# Fitting a nanobody to the helices and strand edge of a methyltransferase

This site on a bacterial class I SAM-dependent methyltransferase mixes aromatic and aliphatic side chains with glutamates, lysines and arginines. A binder has to cover the greasy parts while leaving the nearby charges either paired or in water.

The target sequence: MQFSEILIASYENHARERESSASNEFKEQEKHEFQKYLRSERRNTILELGCGPGHDARSFQEQGFQILAIDAAPTMVQLAKQKGVNARILDCYDLDQMVETFDAVYSMNCLLHIPQNDILHILDLISARLNEGGLLYLGLWGGEDFEGIWEKDRYEPKRFFSFRKTETLLSVVHQSFEVEYFRRIEAQKSMFFNSLISRKR

The starting nanobody (VHH): QVQLVESGGGLVQPGGSLRLSCAASGFTFSDYAMTWVRQAPGKGPEWIAVIFDDGSTARTDSTKGRFTISRDNAKNTLYLQMTSLKPEDTALYYCAKLLRSGSDRGYRGPGTQVTVSS

Predicted structure:
């Protein structure tokens, strides 16, 4: 199973725009909280899923972390490499092809593209890449359950999303992880940015 | 000093009911999401439910319809109302405070034993 070619094409079409976009203040704050969490436990090695043009990976490197960044979109990986990021073209569905393990996995707005039928499998693949007691950061939009092509999406082609209400999200995460940190950041009615730090079981 | 102290466990027959309490002190209780977690012998921890600072809740499918999380912020107390108890609900039940800062420390109570047996 793979990310759809349509999804990858959408990110390819918008890669330069995404590279030049400013980051949201709350997403930067949540990244900072994860970095503090990692430092408190002296965790240093990170795998980033869906790194895009590499802004977050670069930020982690500047803070002294050792990061490997992956994205399924070749243009995104190219942009990340141009920033000096250790980046690789790899689909998160293919994580079982990796032999490396990490202290932590960081995923910002990536797993909301994984269908509900696949999310437990992807979480298991992530767990297998973590060292004992390893940490998973998830940042993703959600609020109400929805799965499909998001007709209001401004990207072309329009992207597939699986938006999850809190109960759905926590139920899938708790199959392989224990949630230790959870914030919901309300952006509009019924829409939250969910920010979680979880520990491998 | 942060403290969470659970109570209300015990021995109960299948089909019975219990209400667990978690008394909190040493932090501003109303500011935090609070959870119930259980751990059966020989198993890893299992999340049961969460209640957020705004009063909204979420709960695991395995106990949906049987267990209800609630809080009383005036009493700094978290509750788990358990009904239709089954032998597989036998576990140590503990409450925990979810973190709001990466420099904050996790804390949970020592737990209260629930045993469902004939």
């Amino acid at each position: 199973m793979q990310f759809s070619e349509i999804l990858i094409a959408s990110y390819e079409n918008h890669a330069r725009e995404r590279e030049s976009s400013a980051s949201n203040e709350f997403k930067e704050q949540e990244k900072h909280e994860f970095q503090k969490y990692l430092r408190s436990e002296r965790r240093n090695t990170i795998l980033e899923l869906g790194c895009g043009p590499g802004h977050d990976a670069r930020s982690f490197q500047e803070q002294g972390f050792q990061i490997l960044a992956i994205d399924a979109a070749p243009t995104m990986v190219q942009l990340a490499k141009q920033k000096g990021v250790n980046a690789r073209i790899l689909d998160c569905y293919d994580l079982d092809q990796m032999v490396e393990t990490f202290d932590a996995v960081y995923s910002m707005n990536c797993l909301l593209h994984i269908p509900q039928n696949d999310i437990l499998h992807i979480l298991d693949l992530i767990s297998a890449r973590l060292n004992e007691g390893g940490l998973l950061y998830l940042g993703l939009w959600g609020g109400e359950d929805f799965e499909g092509i998001w007709e209001k999406d401004r990207y072309e082609p329009k992207r597939f999303f699986s938006f999850r209400k809190t109960e759905t999200l926590l139920s899938v995460v708790h199959q392989s992880f224990e949630v230790e940190y959870f914030r919901r950041i309300e952006a509009q009615k019924s829409m939250f940015f969910n920010s979680l730090i979880s520990r491998k079981r | 000093q942060v403290q969470l102290v659970e109570s209300g466990g015990g021995l109960v027959q299948p089909g019975g009911s219990l209400r667990l309490s978690c008394a909190a002190s040493g932090f501003t209780f109303s500011d935090y999401a609070m959870t119930w977690v259980r751990q059966a012998p020989g198993k890893g921890p299992e999340w049961i439910a969460v209640i957020f600072d705004d009063g909204s809740t979420a709960r695991t499918d395995s106990t949906k319809g049987r267990f209800t999380i609630s809080r009383d912020n005036a009493k700094n107390t978290l509750y788990l109302q358990m009904t239709s108890l089954k032998p597989e609900d036998t576990a140590l039940y503990y409450c925990a405070k979810l973190l709001r800062s990466g420099s904050d420390r996790g804390y949970r109570g020592p737990g209260t034993q629930v045993t469902v047996s004939s």

Numbering is sequential along each chain and follows no antibody scheme. All structures and outcomes here were computed by a predictive model, and none was confirmed by experiment.

In the starting design, which served as the first lead, CDR2 lay against target Thr166, Glu167, Phe182 and Arg184. CDR3 ran along the target strand at Glu180 and reached the helix bearing Glu33 and Tyr37.

## CDR2 and the tip of CDR3

The first trial, Ala58Leu, gave a far poorer predicted binder. The alanine had rested against target Thr166 and Glu167, and with leucine the nanobody could not be placed reliably. The extra bulk may have been hard to accommodate in this sequence context.

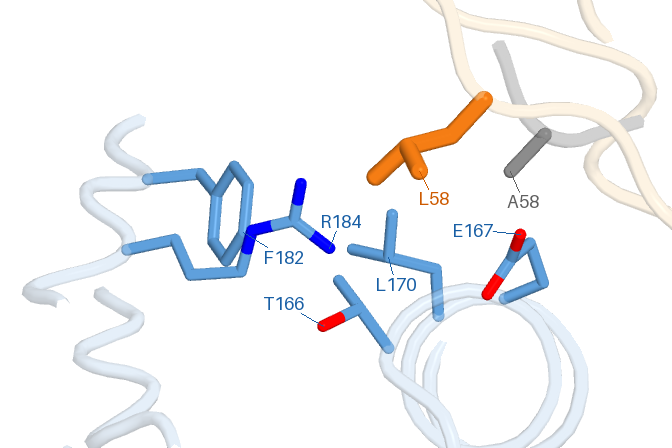
Ala58Leu near target Thr166 and Glu167, with the old side chain gray, the new one orange and target residues blue. Here and below, any dashes link polar atoms that lie close in one sampled model; the description keeps to bonds found in a majority of the models.

Ser101Asn with Ser103Pro was predicted to bind far worse. Binder Ser101 had hydrogen-bonded to target Glu33, while Ser103 only grazed target Lys36. No dependable pose emerged; either a disturbed hydrogen bond or a stiffened loop could have been responsible.

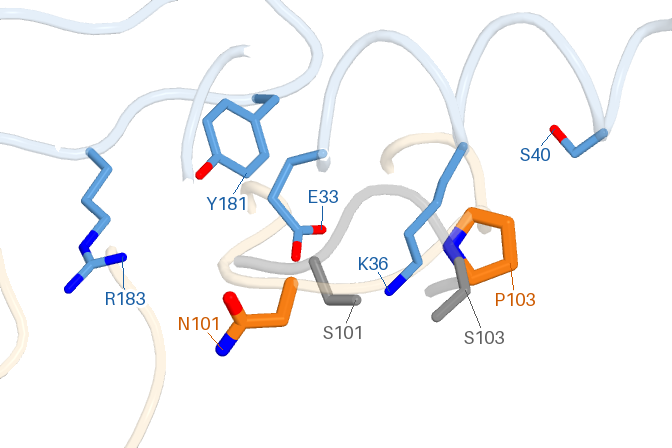
Ser101Asn and Ser103Pro near target Glu33, Lys36 and Tyr181.

Phe52Tyr made a much poorer predicted binder. The phenylalanine had sat among target Thr166, Phe182 and Arg184. An added hydroxyl might have lacked room or a partner there, though the variant's placement was too uncertain to tell.

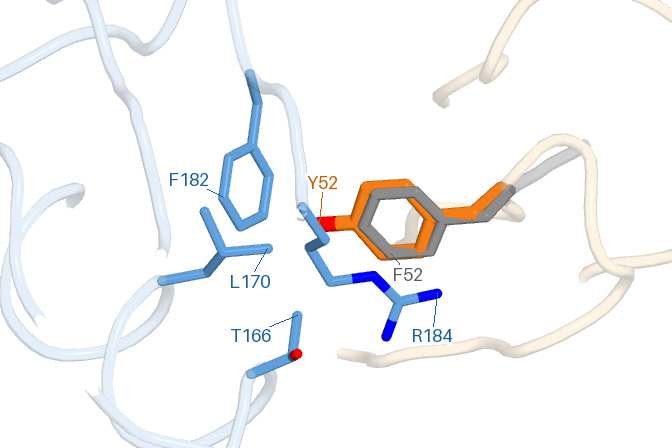
Phe52Tyr, laid onto the earlier pose, with target Thr166, Phe182 and Arg184.

Together, Leu98Glu, Ser101Lys and Ser103Phe were predicted to bind far worse. Binder Leu98 had leaned on target Glu180, so a glutamate there plausibly met repulsion. Without a trustworthy pose, that could not be separated from replacing the serines beside target Glu33 and Lys36.

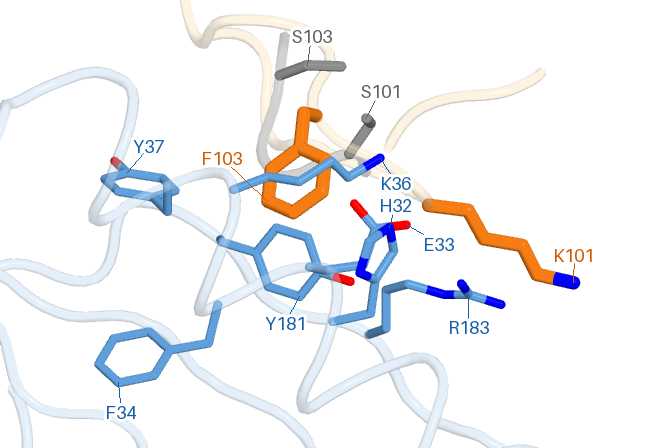
Ser101Lys and Ser103Phe, overlaid on the earlier pose, with target Glu33, Lys36 and Tyr37.

The trial of Phe52Met, Arg59Gly and Ser101Ile produced a far poorer predicted binder. It removed the ring against target Phe182, the hydroxyl bonded to target Glu33 and an arginine that brushed target Glu167 and Ser171. The complex was too uncertain to assign blame.

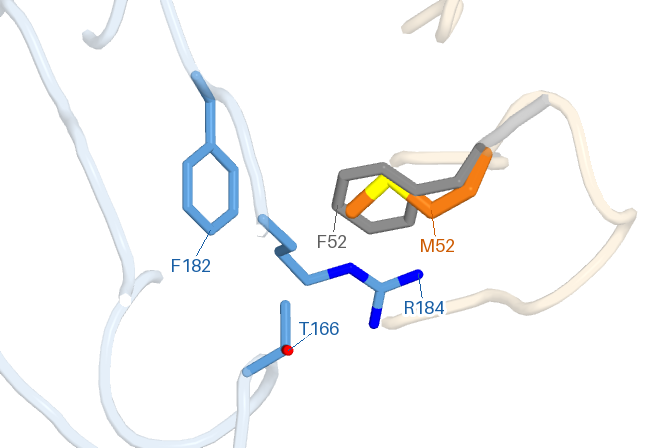
Phe52Met, laid onto the earlier pose, with target Thr166, Phe182 and Arg184.

Gly102Ala alone was predicted to bind much worse. The glycine backbone had hydrogen-bonded to target Glu33, and the variant found no reliable pose. Perhaps this version of the loop needed glycine's flexibility. The starting design remained the current lead.

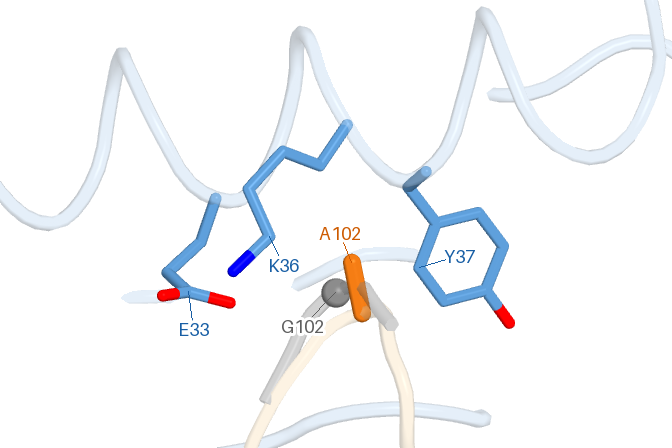
Gly102Ala beside target Glu33, Lys36 and Tyr37.

## The strand edge and the neighboring hydrophobic patch

Combining Ala58Leu, Leu99Arg and Gly106His gave a better predicted binder, which became the current lead. Binder Arg99 kept leucine's backbone hydrogen bond to target Glu180 and its contact with Tyr37 and Tyr181, and added a hydrogen bond to Tyr37. Arginine can do both because it has a greasy stem and a polar tip, although its charge sat near target Arg199. Binder His106 lay against target Glu178 and Glu180, where glycine had made no steady contact.

Binder Leu58 touched target Arg184 as well as Thr166 and Glu167. Elsewhere, binder Asp61 gained a salt bridge to target Lys165, while binder Phe52 lost contact with target Thr166 and Arg184, and binder Ser56 lost its bond to that arginine. Ala58Leu had done badly alone, so its effect may have depended on its companions, but no single substitution could be credited.

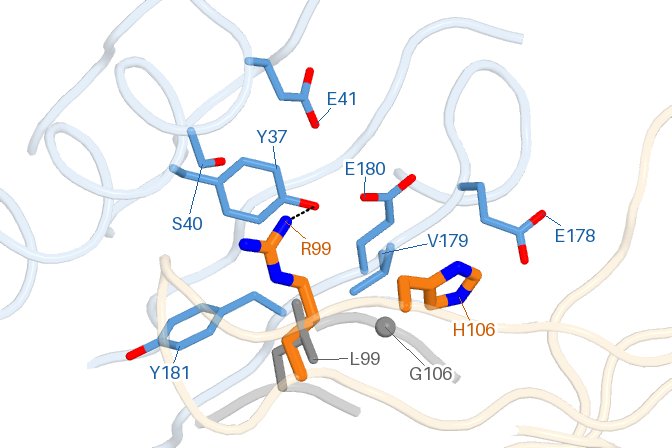
Leu99Arg and Gly106His with target Tyr37, Glu178, Glu180 and Tyr181.

Val50Ile, Leu58Gln and Ser101Asn were predicted to bind far worse than the current lead. Binder Ile50 met target Leu170 more fully than valine had, and Asn101 stayed peripheral, but Gln58 kept only target Thr166. Binder Asp61 also traded its salt bridge for a position near the like-charged target Glu167. These losses probably outweighed the gain.

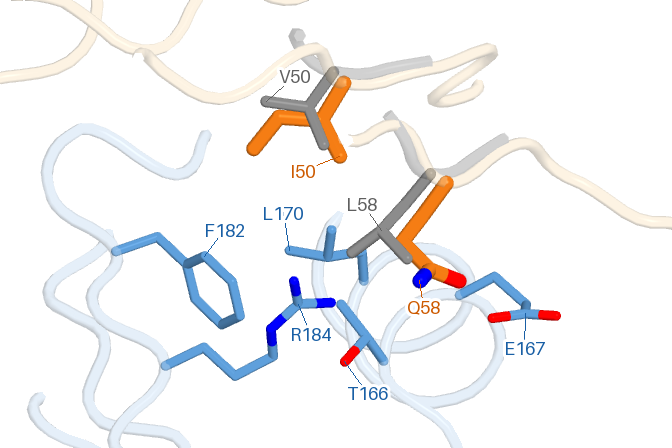
Leu58Gln and Val50Ile with target Thr166, Glu167 and Leu170.

Ser101Met plus His106Arg yielded a much poorer predicted binder. Binder Ser101 had only skimmed the target, and His106 had lain against target Glu178 and Glu180. Arginine might seem a natural partner for those acids, yet no credible pose formed, and the contacts did not explain why.

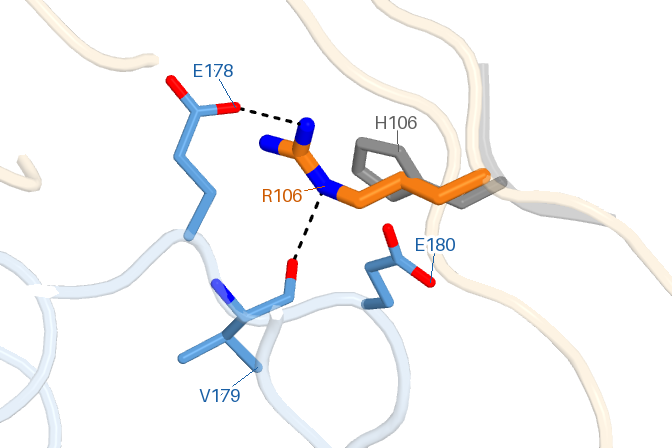
His106Arg beside target Glu178, Val179 and Glu180.

With Leu98Val and Arg99Lys, the nanobody was predicted to bind far worse. Binder residue 98 shifted from target Glu180 to Tyr181 and Phe182, while Lys99 preserved arginine's hydrogen bonds and packing. Binder Leu58 gained contact with target Phe182, and His106 bonded to target Glu178, but binder Asp61 approached target Asp145. Apart from that possible repulsion, the contacts offered little reason for so large a drop.

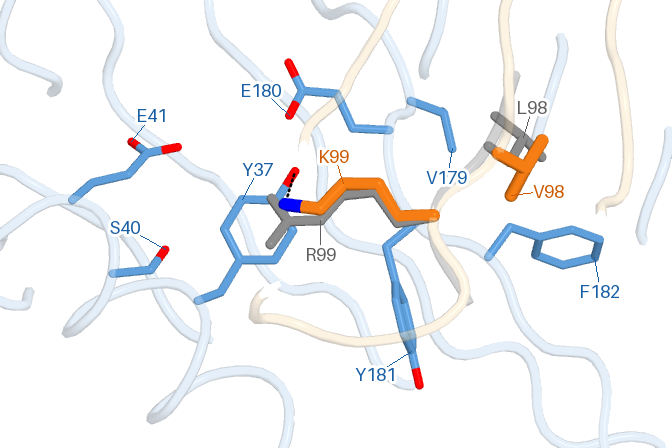
Arg99Lys and Leu98Val with target Tyr37, Glu180, Tyr181 and Phe182.

Val50Leu made a better predicted binder and was carried forward. A light touch on target Leu170 became a light touch on target Phe182. The longer side chain may have fitted this hydrophobic patch more comfortably, though the change in contact was small.

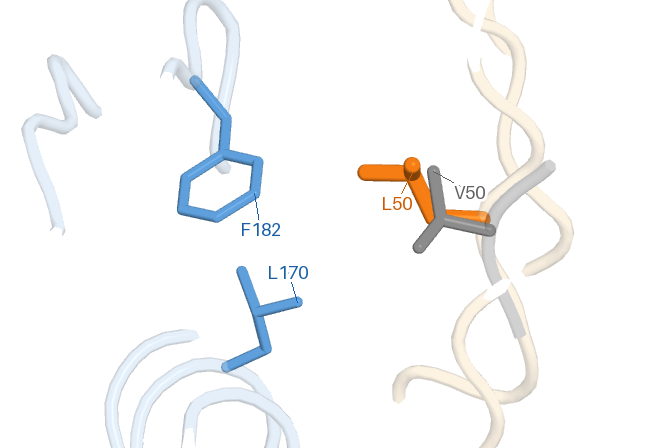
Val50Leu with target Leu170 and Phe182.

Ala96Arg, Leu98Lys and Arg99Lys together were predicted to bind much worse. The original residues had lined target Glu178 and Glu180, with binder Arg99 now also forming a salt bridge to target Glu41. The variant could not be placed with confidence, suggesting that positive charge alone was not enough for this acidic strand.

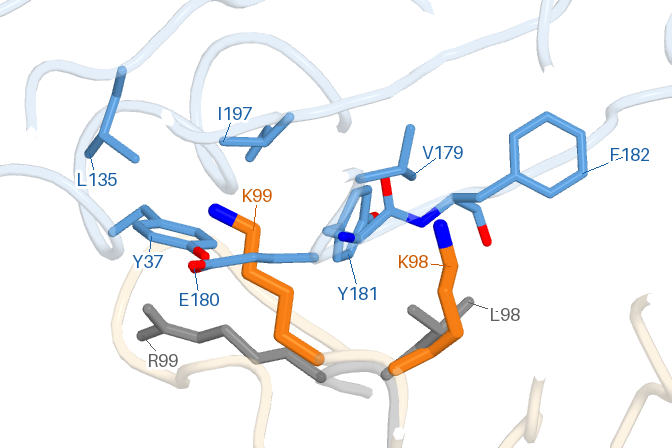
Arg99Lys and Leu98Lys, overlaid on the earlier pose, with target Tyr37, Glu180 and Tyr181.

## The flanking helices

Gly102Ala paired with Ser103Asp was predicted to bind better, and both joined the current lead. Binder Ala102 retained the backbone hydrogen bond to target Glu33 and now nestled against target Lys36 and Tyr37. Binder Asp103 brushed that lysine, where serine had no steady contact, so charge attraction may have helped. Since Gly102Ala alone had hurt the starting design, either the aspartate or the intervening substitutions presumably made alanine acceptable.

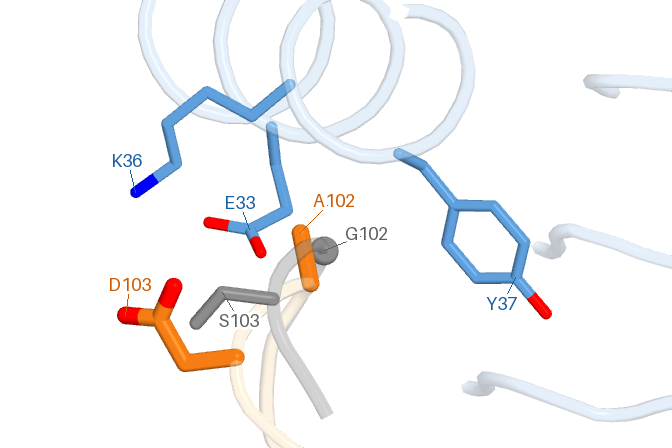
Gly102Ala and Ser103Asp beside target Glu33, Lys36 and Tyr37.

Arg59Ser left predicted binding essentially unchanged and was not kept. Both side chains only grazed target Glu167, consistent with a position that contributed little.

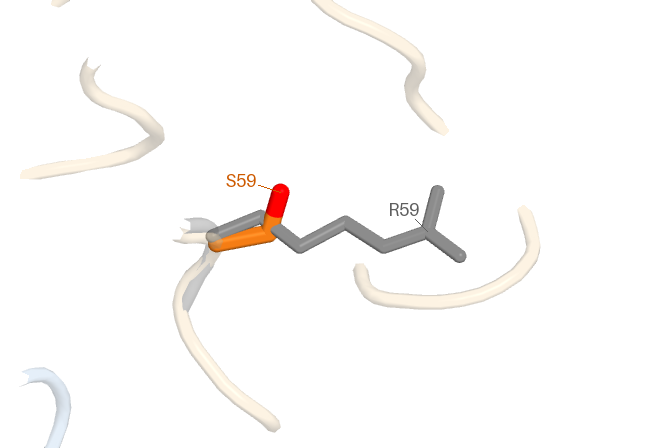
Arg59Ser, with no target residue close enough to be drawn.

Ser101Ile by itself gave a far poorer predicted binder. Like serine, isoleucine made only glancing contact with target Glu33 and Tyr181. Binder Ala102 even gained packing against target Glu33, and His106 a hydrogen bond to target Glu178. The contacts did not account for the loss; the loop may have favored a small polar residue here.

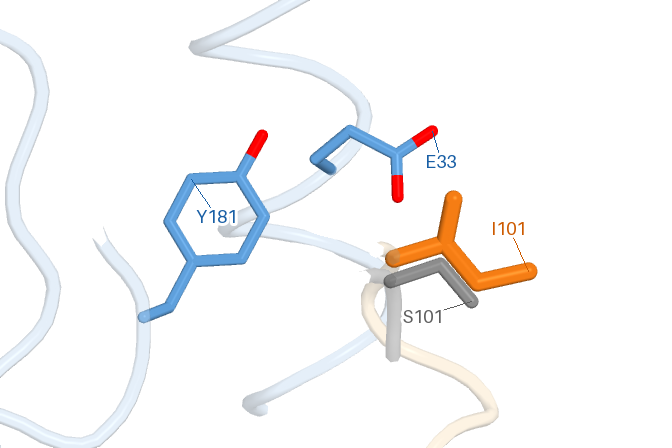
Ser101Ile near target Glu33 and Tyr181.

The combination of Leu58Arg, Arg99Glu and Ser101Arg was predicted to bind far worse. It replaced the leucine against target Thr166 and Glu167, reversed the charge beside target Tyr37 and put a bulky residue near target Glu33. No reliable pose remained to show which mattered most.

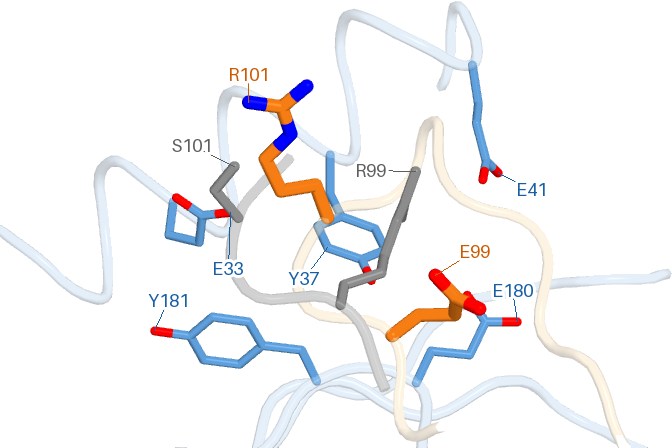
Arg99Glu and Ser101Arg, laid onto the earlier pose, with target Glu33, Tyr37, Glu41 and Glu180.

## The interface as a whole

The best design carried Val50Leu, Ala58Leu, Leu99Arg, Gly102Ala, Ser103Asp and Gly106His. It was predicted to bind far better than the starting nanobody, with a confidently modelled interface.

Its sequence: QVQLVESGGGLVQPGGSLRLSCAASGFTFSDYAMTWVRQAPGKGPEWIALIFDDGSTLRTDSTKGRFTISRDNAKNTLYLQMTSLKPEDTALYYCAKLRRSADDRHYRGPGTQVTVSS

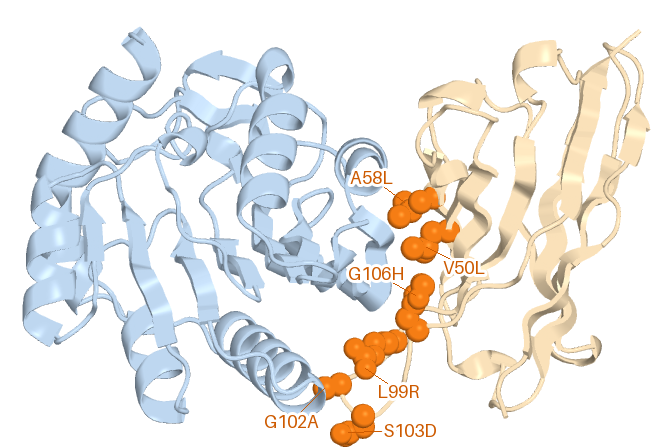
The whole final complex, with the target pale blue, the binder pale orange and side chains that differ from the start as orange spheres.

Over target Thr166, Glu167, Leu170 and Phe182, the predictions favored a hydrophobic cover of binder Trp47, Leu50, Phe52 and Leu58. Polar framework contacts accompanied it, with binder Thr60, Asp61 and Tyr94 pairing with target Ser171, Lys165 and Glu178, respectively.

In CDR3, they favored leucine at 98 and histidine at 106 against the acidic strand, with arginine at 99 bonding to target Tyr37 and, backbone to backbone, to Glu180. At the loop tip they preferred serine at 101, and alanine at 102 together with aspartate at 103 near target Lys36.

They disfavored tyrosine at binder position 52 and every variant that replaced Leu98 or Ser101, although among those replacements only Ser101Ile was tested alone. Extra positive charge near the target's glutamates was no dependable route to better predicted binding. Substitutions were best judged in context, since Ala58Leu and Gly102Ala each fared badly alone yet belonged to the combination the predictions favored most.